Interviewer: The target is a TNT domain-containing protein from Mycenaceae, possibly a single domain of it: MLHLYTLLLESWLPILSMLAGPALVSTPLTERCTCRGAIFSNIRYLCGDWRLGPAILPSGPPFNILLANYERLAGLCPDEFLRRYTNRTNGDFLWPPYEGFHPTSSPHSLEPGTLLDRFGNEGGRYLSPANTPFAHRALPPASLNRLENGQDSNDSGGTASYYLYRVERRFTVLTGIIAPWFEQRGAGTQYLTPRNVGALVEEGFLSRVLLD

The starting minibinder is: KEYYFFAYIDEEGDNLVVKFFVRDAGKGIDKSDGNASKLKAKLKVPKSDENAIEKIKEKFEKVEKEVLESQ

Co-folded model of the target and the binder:
């Protein structure tokens, strides 16, 4: 679909070039991968769109390591990424089958002292071994967003909702390999918890570990 | 309460069709979460309308205000 080009104020007219076909346009390279959803005014996000993640990726520790090999849209233009990975009827992200496991999951006991981390608020149920590279988690760039007031984040001054945990009491999860998704290779390990992570912290199975 | 506001803009014949969504920013985007985004409005604008962008932005701001004022 070429209609996203019609949304940019200064590039409204190039829609005729796109309708005539790319071969006829010899288009400026930047217009093919510009922020065609620039009607969003929130400068905190790439193209003003929360689904594309923070305008500037976090770069201080621990993110300098966790994001070292991360290519946000992996060459897709913003509109291509959103078309591929969101449901245009209800507005939500599309997710891989089998709860993101590839090929399957199995029961696994997390033992006290194990370090785990998570990108995202504690209402979710997914953890990984601490320091799993972000690209291996196959998460959307929106998982790097930080809420404006920081109420749901326990990261010690980071710009993303990021939590580090220690297992305090043994409990069972489903474990398996992360399927590729969101243009990321996956192949990290994920643990699917029996209850949301916040509940596991309140019950004493996990403790939050301060960063720095 | 913090919200995410976003839109989809599609082309149907000689018109742009825009759907405006809101999502509670505090809800997770986890693989285990259900649908959290709500459609708040639609707008149809002729492609030839030289003010199409302005009209879309105005509707988007109206949706934002309506949601934020209902808090």
């Amino acid at each position: 679909m070429l209609h996203l080009y019609t949304l940019l104020l200064e590039s409204w007219l190039p829609i005729l070039s796109m309708l005539a076909g790319p071969a006829l346009v010899s288009t400026p390279l930047t217009e093919r991968c510009t922020c065609r959803g620039a009607i969003f005014s929130n400068i905190r996000y790439l193209c003003g769109d929360w689904r594309l993640g923070p305008a500037i990726l976090p770069s201080g520790p621990p993110f300098n390591i966790l994001l070292a090999n991360y290519e946000r849209l992996a060459g897709l233009c913003p509109d291509e990424f959103l078309r591929r990975y969101t449901n245009r009827t209800n507005g939500d992200f599309l997710w891989p089958p089998y709860e993101g496991f590839h090929p399957t999951s199995s029961p696994h006991s997390l033992e006290p002292g194990t370090l785990l981390d998570r990108f995202g608020n504690e209402g979710g149920r997914y953890l990984s071994p601490a320091n799993t590279p972000f690209a291996h988690r196959a998460l959307p760039p929106a998982s790097l967003n930080r809420l404006e007031n920081g109420q749901d984040s326990n990261d010690s001054g980071g710009t993303a909702s990021y939590y580090l945990y220690r297992v305090e009491r043994r409990f069972t999860v489903l474990t398996g390999i992360i399927a590729p998704w969101f243009e990321q290779r996956g192949a990290g390990t994920q643990y699917l918890t029996p209850r949301n992570v916040g509940a596991l912290v309140e019950e004493g199975f996990l403790s939050r570990v301060l960063l720095d | 309460k913090e919200y995410y506001f976003f839109a989809y803009i599609d082309e149907e014949g000689d018109n742009l069709v825009v759907k405006f969504f809101v999502r509670d920013a505090g809800k997770g985007i986890d693989k285990s979460d259900g649908n959290a985004s709500k459609l708040k409005a639609k707008l149809k604008v002729p492609k030839s309308d030289e003010n199409a962008i302005e009209k879309i932005k105005e509707k988007f701001e109206k949706v934002e205000k309506e949601v934020l004022e209902s808090q």

Designer: All structures and binding outcomes here are computed, not measured.

Interviewer: What happens with binder glutamate 2 to asparagine, glutamate 11 to serine and lysine 31 to valine?

Designer: This variant is predicted to bind far worse. Asn2 still lies against target Leu147 and Glu148 but, being neutral, loses the salt bridge to Arg44. Val31 keeps touching target Trp95 and Tyr126 without lysine's hydrogen bond to Gln190. Neither side chain at binder position 11 makes steady contact. The binder shifts, and the starting design remains the parent sequence.

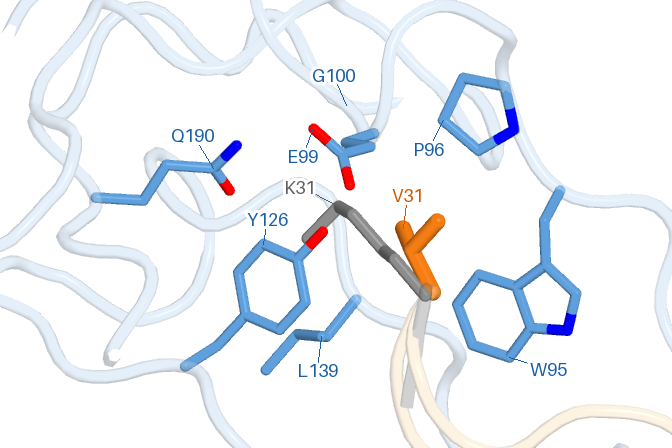
Lysine 31 to valine near target Trp95, Tyr126 and Gln190, with the old side chain gray, the new one orange and target residues blue. Here and below, any dashes link polar atoms that lie close in one sampled model; a bond that most other predictions lack is treated as absent in the text.

Interviewer: And tyrosine 4 to isoleucine, aspartate 10 to valine and leucine 16 to valine, in the binder's strands?

Designer: The modelled interface deteriorates sharply. Ile4 still meets target Trp50, as tyrosine does, but Val10 cannot replace aspartate's salt bridge to target Arg88, and the shorter Val16 loses target Trp12. Either loss could contribute as the binder moves.

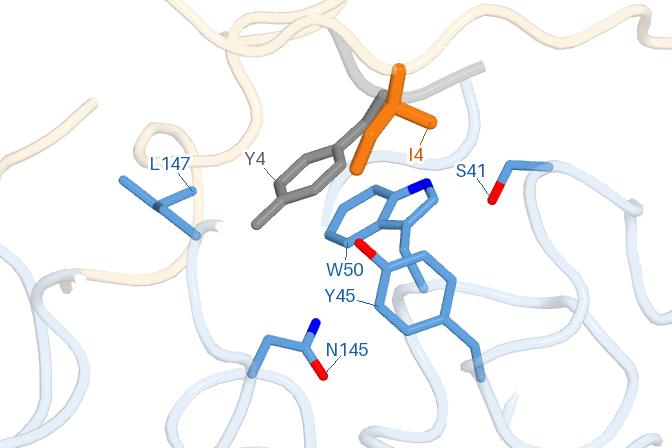
Tyrosine 4 to isoleucine, with target Tyr45, Trp50 and Leu147.

Interviewer: How about glutamate 2 to aspartate with tyrosine 4 to phenylalanine?

Designer: It comes out behind in the prediction. Asp2 keeps the charge on a shorter side chain, pairing with target Arg146 instead of Arg44 and leaving Leu147 and Glu148. Binder Phe4 retains target Trp50 and adds Tyr45. The pose changes, so glutamate's reach may matter as well as its charge.

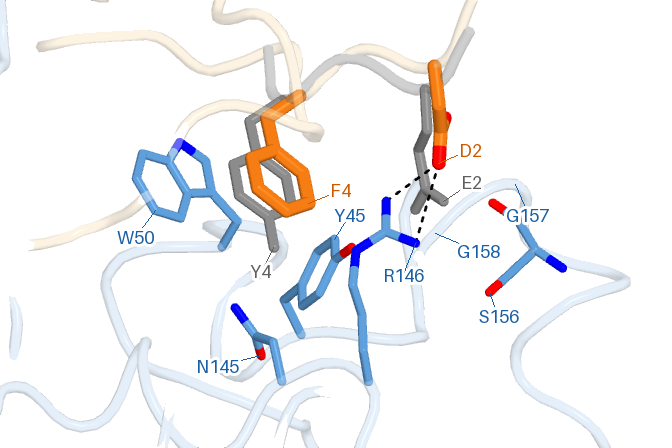
Glutamate 2 to aspartate and tyrosine 4 to phenylalanine, with target Tyr45, Trp50 and Arg146.

Interviewer: What about glutamate 2 to methionine and lysine 27 to serine, both in loops?

Designer: The calculation strongly disfavors them. Uncharged Met2 abandons target Arg44, Leu147 and Glu148 for Asp152, and the binder shifts. Ser27, like lysine, only grazes target Asn121, which makes position 2 the likelier cause.

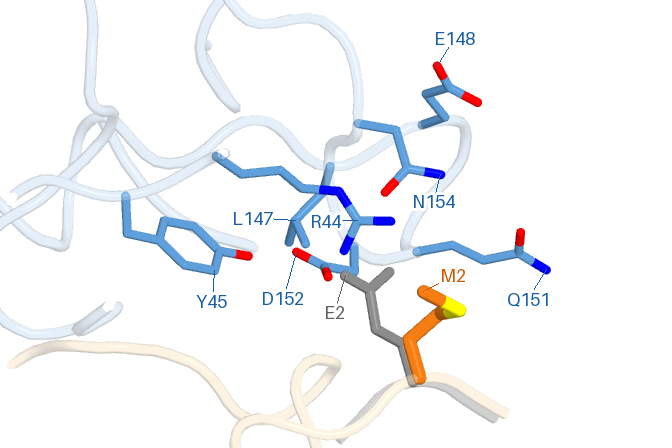
Glutamate 2 to methionine, with target Arg44, Glu148 and Asp152.

Interviewer: Tyrosine 4 to asparagine, leucine 16 to valine and phenylalanine 21 to leucine?

Designer: Predicted binding is much weaker. In the parent sequence, these strand residues touch target Trp50, Trp12 and the Thr89 to Gly91 loop, respectively. All become smaller, plausibly removing useful packing, but the variant's placement is too uncertain to read new contacts.

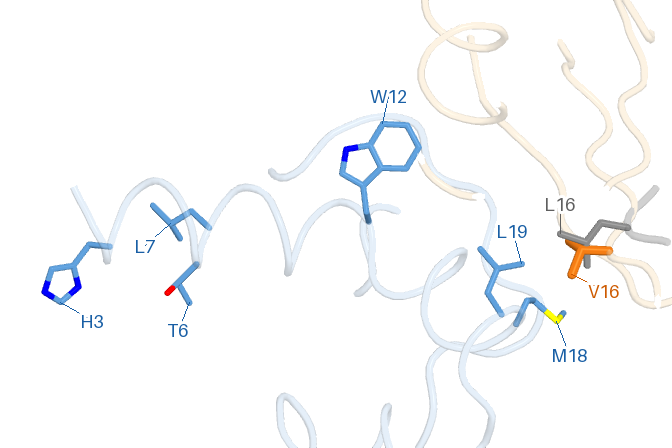
Leucine 16 to valine, with target Trp12, Met18 and Leu19.

Interviewer: What do isoleucine 29 to tyrosine and asparagine 35 to tyrosine do to the binder's loop?

Designer: They leave the variant far behind in the prediction. Tyr29 keeps target Trp50 and reaches Trp95, but loses isoleucine's contacts with Ala142 and Ser143. Tyr35 gives up the hydrogen bond to target Asn90 and merely brushes Asp92. The binder moves, perhaps because the rings are too bulky here.

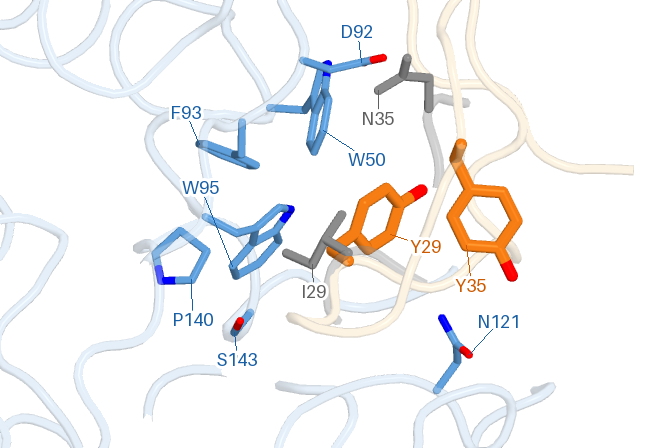
Isoleucine 29 to tyrosine and asparagine 35 to tyrosine, with target Trp50, Asp92 and Trp95.

Interviewer: Suppose asparagine 35 to tyrosine comes with serine 37 to glutamate.

Designer: That is predicted to bind much more weakly. Binder Ser37 hydrogen bonds to target Asp92 through both side chain and backbone. Glu37 loses those bonds and brings a negative charge beside that aspartate, which probably repels it. Tyr35 rests against Asp92 but again lacks the bond to target Asn90.

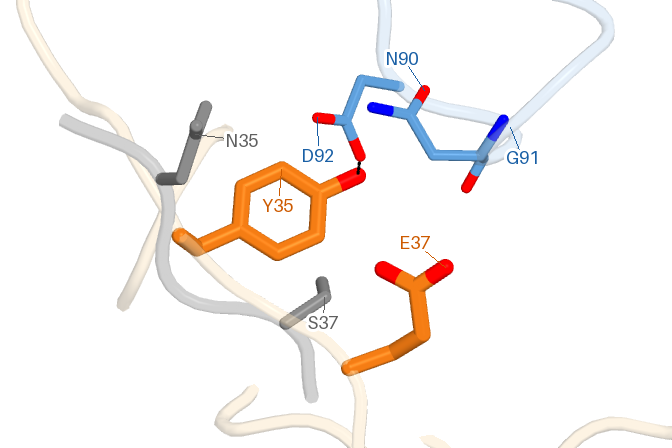
Serine 37 to glutamate and asparagine 35 to tyrosine, with target Asn90, Gly91 and Asp92.

Interviewer: And lysine 31 to arginine with alanine 36 to serine?

Designer: The pair is disfavored by the calculation. Arg31 stays on target Trp95 and bonds to the Pro96 backbone, but leaves Tyr126 and Gln190. Ser36 loses alanine's backbone hydrogen bond to target Asp92, and binder Asn35 lets go of target Asn90. This stretch of loop seems sensitive to small changes.

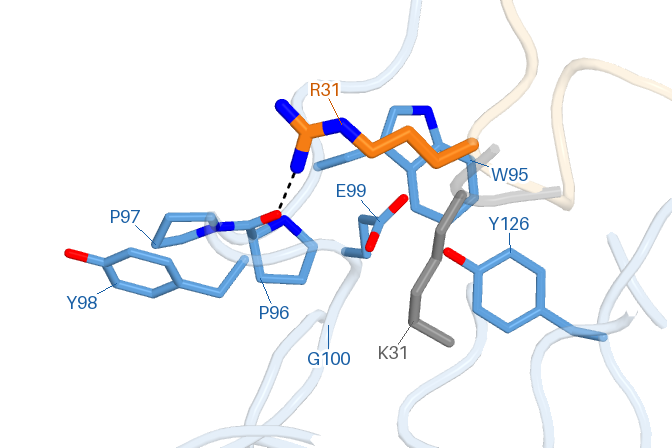
Lysine 31 to arginine, with target Trp95, Pro96 and Tyr126.

Interviewer: What about phenylalanine 6 to serine, in the first strand, and glycine 28 to proline, in the loop?

Designer: The modelled interface improves. Ser6 only skims target Trp50, Arg51 and Gly91, where phenylalanine makes firmer contact. Pro28 settles against target Gly123 and Gly124, whereas glycine just brushes Asn121. Proline restricts the backbone and may steady the loop, where binder Ile29 gains target Trp95 while losing Trp50 and Ser143. Neither mutation can be credited alone, and both enter the parent sequence.

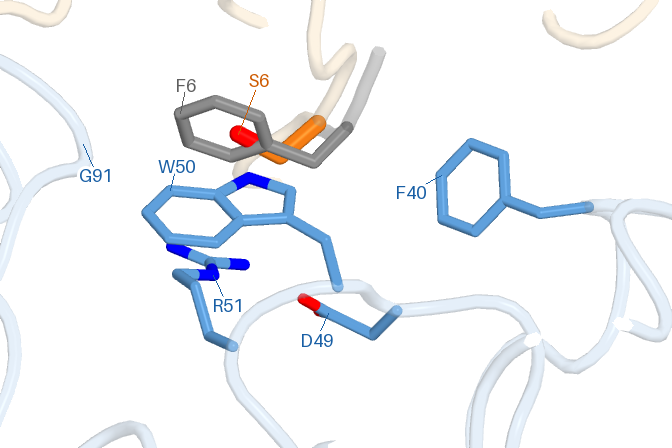
Phenylalanine 6 to serine, with target Trp50, Arg51 and Gly91.

Interviewer: From there, phenylalanine 5 to leucine and leucine 16 to isoleucine?

Designer: This variant is predicted to bind worse. Binder position 5 hardly reaches target Trp50 either way, and position 16 has no steady partner before or after. Binder Ser32 loses its hold on target Tyr126, but the mutated residues' own contacts don't explain the result.

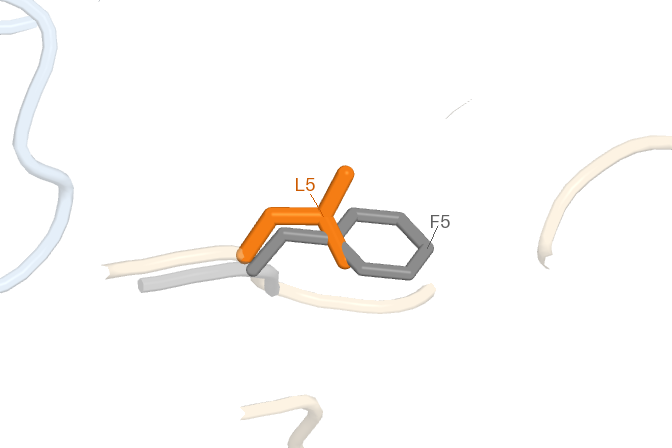
Phenylalanine 5 to leucine, with no target residue close enough to draw.

Interviewer: How do tyrosine 8 to asparagine, leucine 16 to tyrosine and lysine 31 to alanine fare?

Designer: They come out ahead in the prediction. Binder Tyr8 in this parent only leans on target Arg88. Asn8 keeps that contact and adds hydrogen bonds to Arg51 and the Asn87 backbone, so a small amide seems to suit this polar patch. Tyr16 lightly touches target Arg36. Ala31 gives up all of lysine's contacts, including Trp95 and Gln190 on the target, so those appear dispensable here. The three mutations share the credit and join the parent sequence.

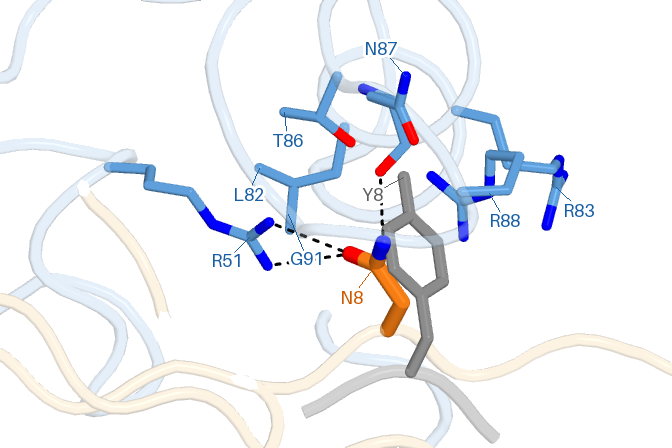
Tyrosine 8 to asparagine, with target Arg51, Asn87 and Arg88.

Interviewer: Then glutamate 2 to histidine, asparagine 8 to lysine and serine 37 to proline?

Designer: The variant falls far behind in the calculation, and it cannot be placed reliably. From the parent's contacts, I infer several problems. His2 removes the acid facing target Arg44, Lys8 brings positive charge near target Arg51 and Arg88, and Pro37 has neither a hydroxyl nor a backbone NH to offer target Asp92.

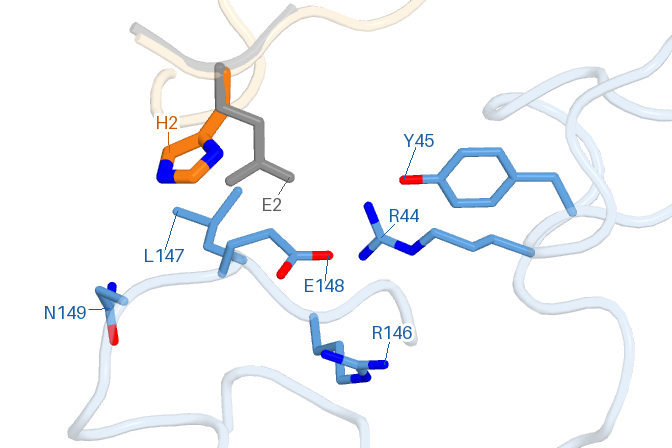
Glutamate 2 to histidine, overlaid on the parent's pose, with target Arg44, Leu147 and Glu148.

Interviewer: What of glycine 26 to alanine, aspartate 30 to glutamate and, in the helix, glutamate 64 to glutamine?

Designer: Predicted binding is about the same. Ala26 preserves the backbone hydrogen bond to target Asn121. Glu30 keeps the salt bridge to target Arg118 and the contact with Tyr126, adding Trp95. Gln64 still bonds to target Ser41, which needs no charge. The existing interactions survive, and the parent sequence stays unchanged.

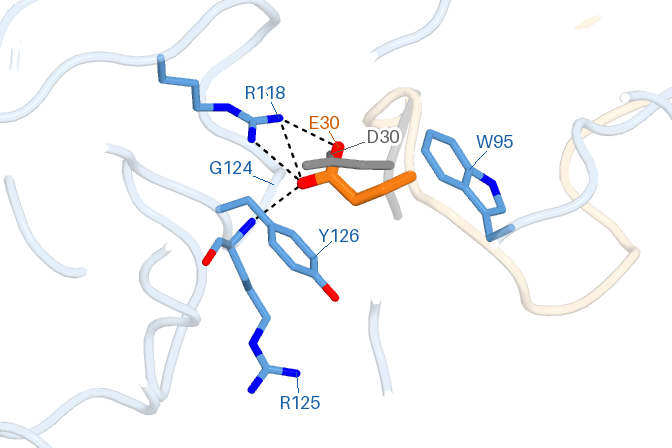
Aspartate 30 to glutamate, with target Trp95, Arg118 and Tyr126.

Interviewer: Isoleucine 9 to asparagine, lysine 19 to glutamate and phenylalanine 21 to tyrosine?

Designer: These strand mutations are heavily disfavored by the calculation, with no dependable pose. In the parent, Ile9 is only marginally near target Arg36, Arg83 and Arg88. Lys19 donates a hydrogen bond to the target Arg88 backbone, which glutamate's side chain cannot do. Tyr21 adds a hydroxyl that might crowd target Thr89 to Gly91. The cause remains uncertain.

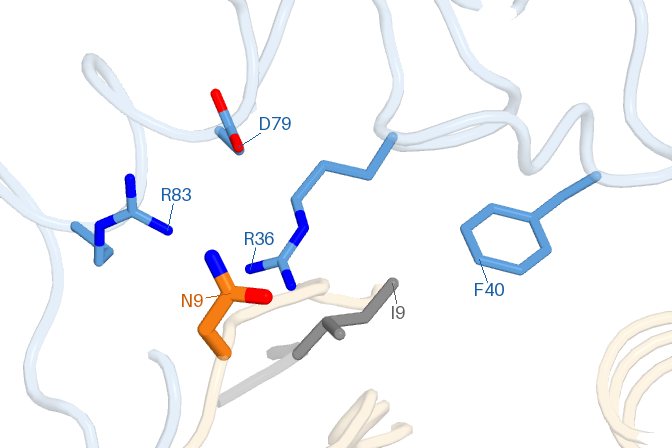
Isoleucine 9 to asparagine, overlaid on the parent's pose, with target Arg36, Phe40 and Arg83.

Interviewer: And isoleucine 53 to glutamine with lysine 57 to glutamine, in the helix?

Designer: The prediction is essentially level. Binder position 53 trades target Gly37 for Leu29, and Gln57 only grazes target Ile39 and its neighbors, where lysine rests against Ile39. These contacts appear tolerant of change, and neither mutation is kept.

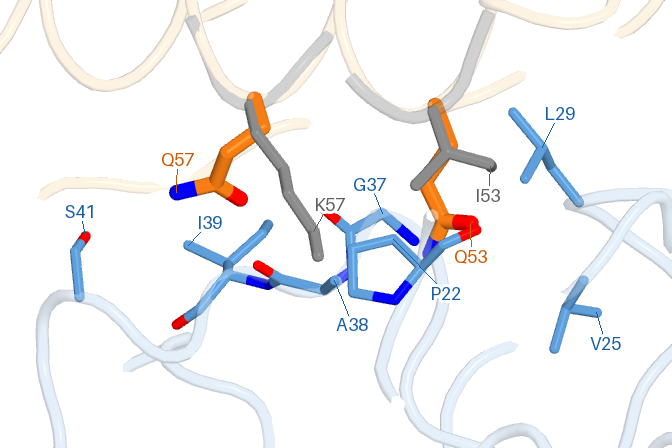
Isoleucine 53 to glutamine and lysine 57 to glutamine, with target Leu29, Gly37 and Ile39.

Interviewer: Which design is best overall?

Designer: The one carrying Ser6, Asn8, Tyr16, Pro28 and Ala31. It has a confidently modelled interface and is predicted to bind far better than the start: KEYYFSANIDEEGDNYVVKFFVRDAGKPIDASDGNASKLKAKLKVPKSDENAIEKIKEKFEKVEKEVLESQ

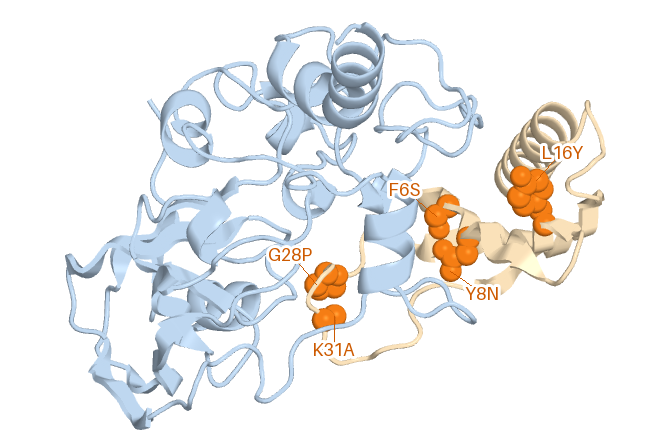
The final complex, with the target pale blue, the binder pale orange and side chains that differ from the start as orange spheres.

Interviewer: What does this target want from a binder?

Designer: Every variant combines mutations, so single positions are inferences. The predictions favor acids facing the target's arginines: binder Glu2 at Arg44, Asp10 at Arg88, and aspartate or glutamate 30 at Arg118. They favor small polar side chains at 6 and 8, near target Arg51, and compact Asn35, Ala36 and Ser37 for hydrogen bonds to target Asn90 and Asp92.

For packing, they favor binder Tyr4 and Ile29 on target Trp50, Phe21 on Thr89 to Gly91, and Pro28 on Gly123 and Gly124. Binder position 31 can be small, and helix positions 53, 57 and 64 tolerate glutamine. They argue against replacing Glu2, putting tyrosine at 29 or 35, bringing an acid beside target Asp92, or placing lysine at 8 among the target's arginines.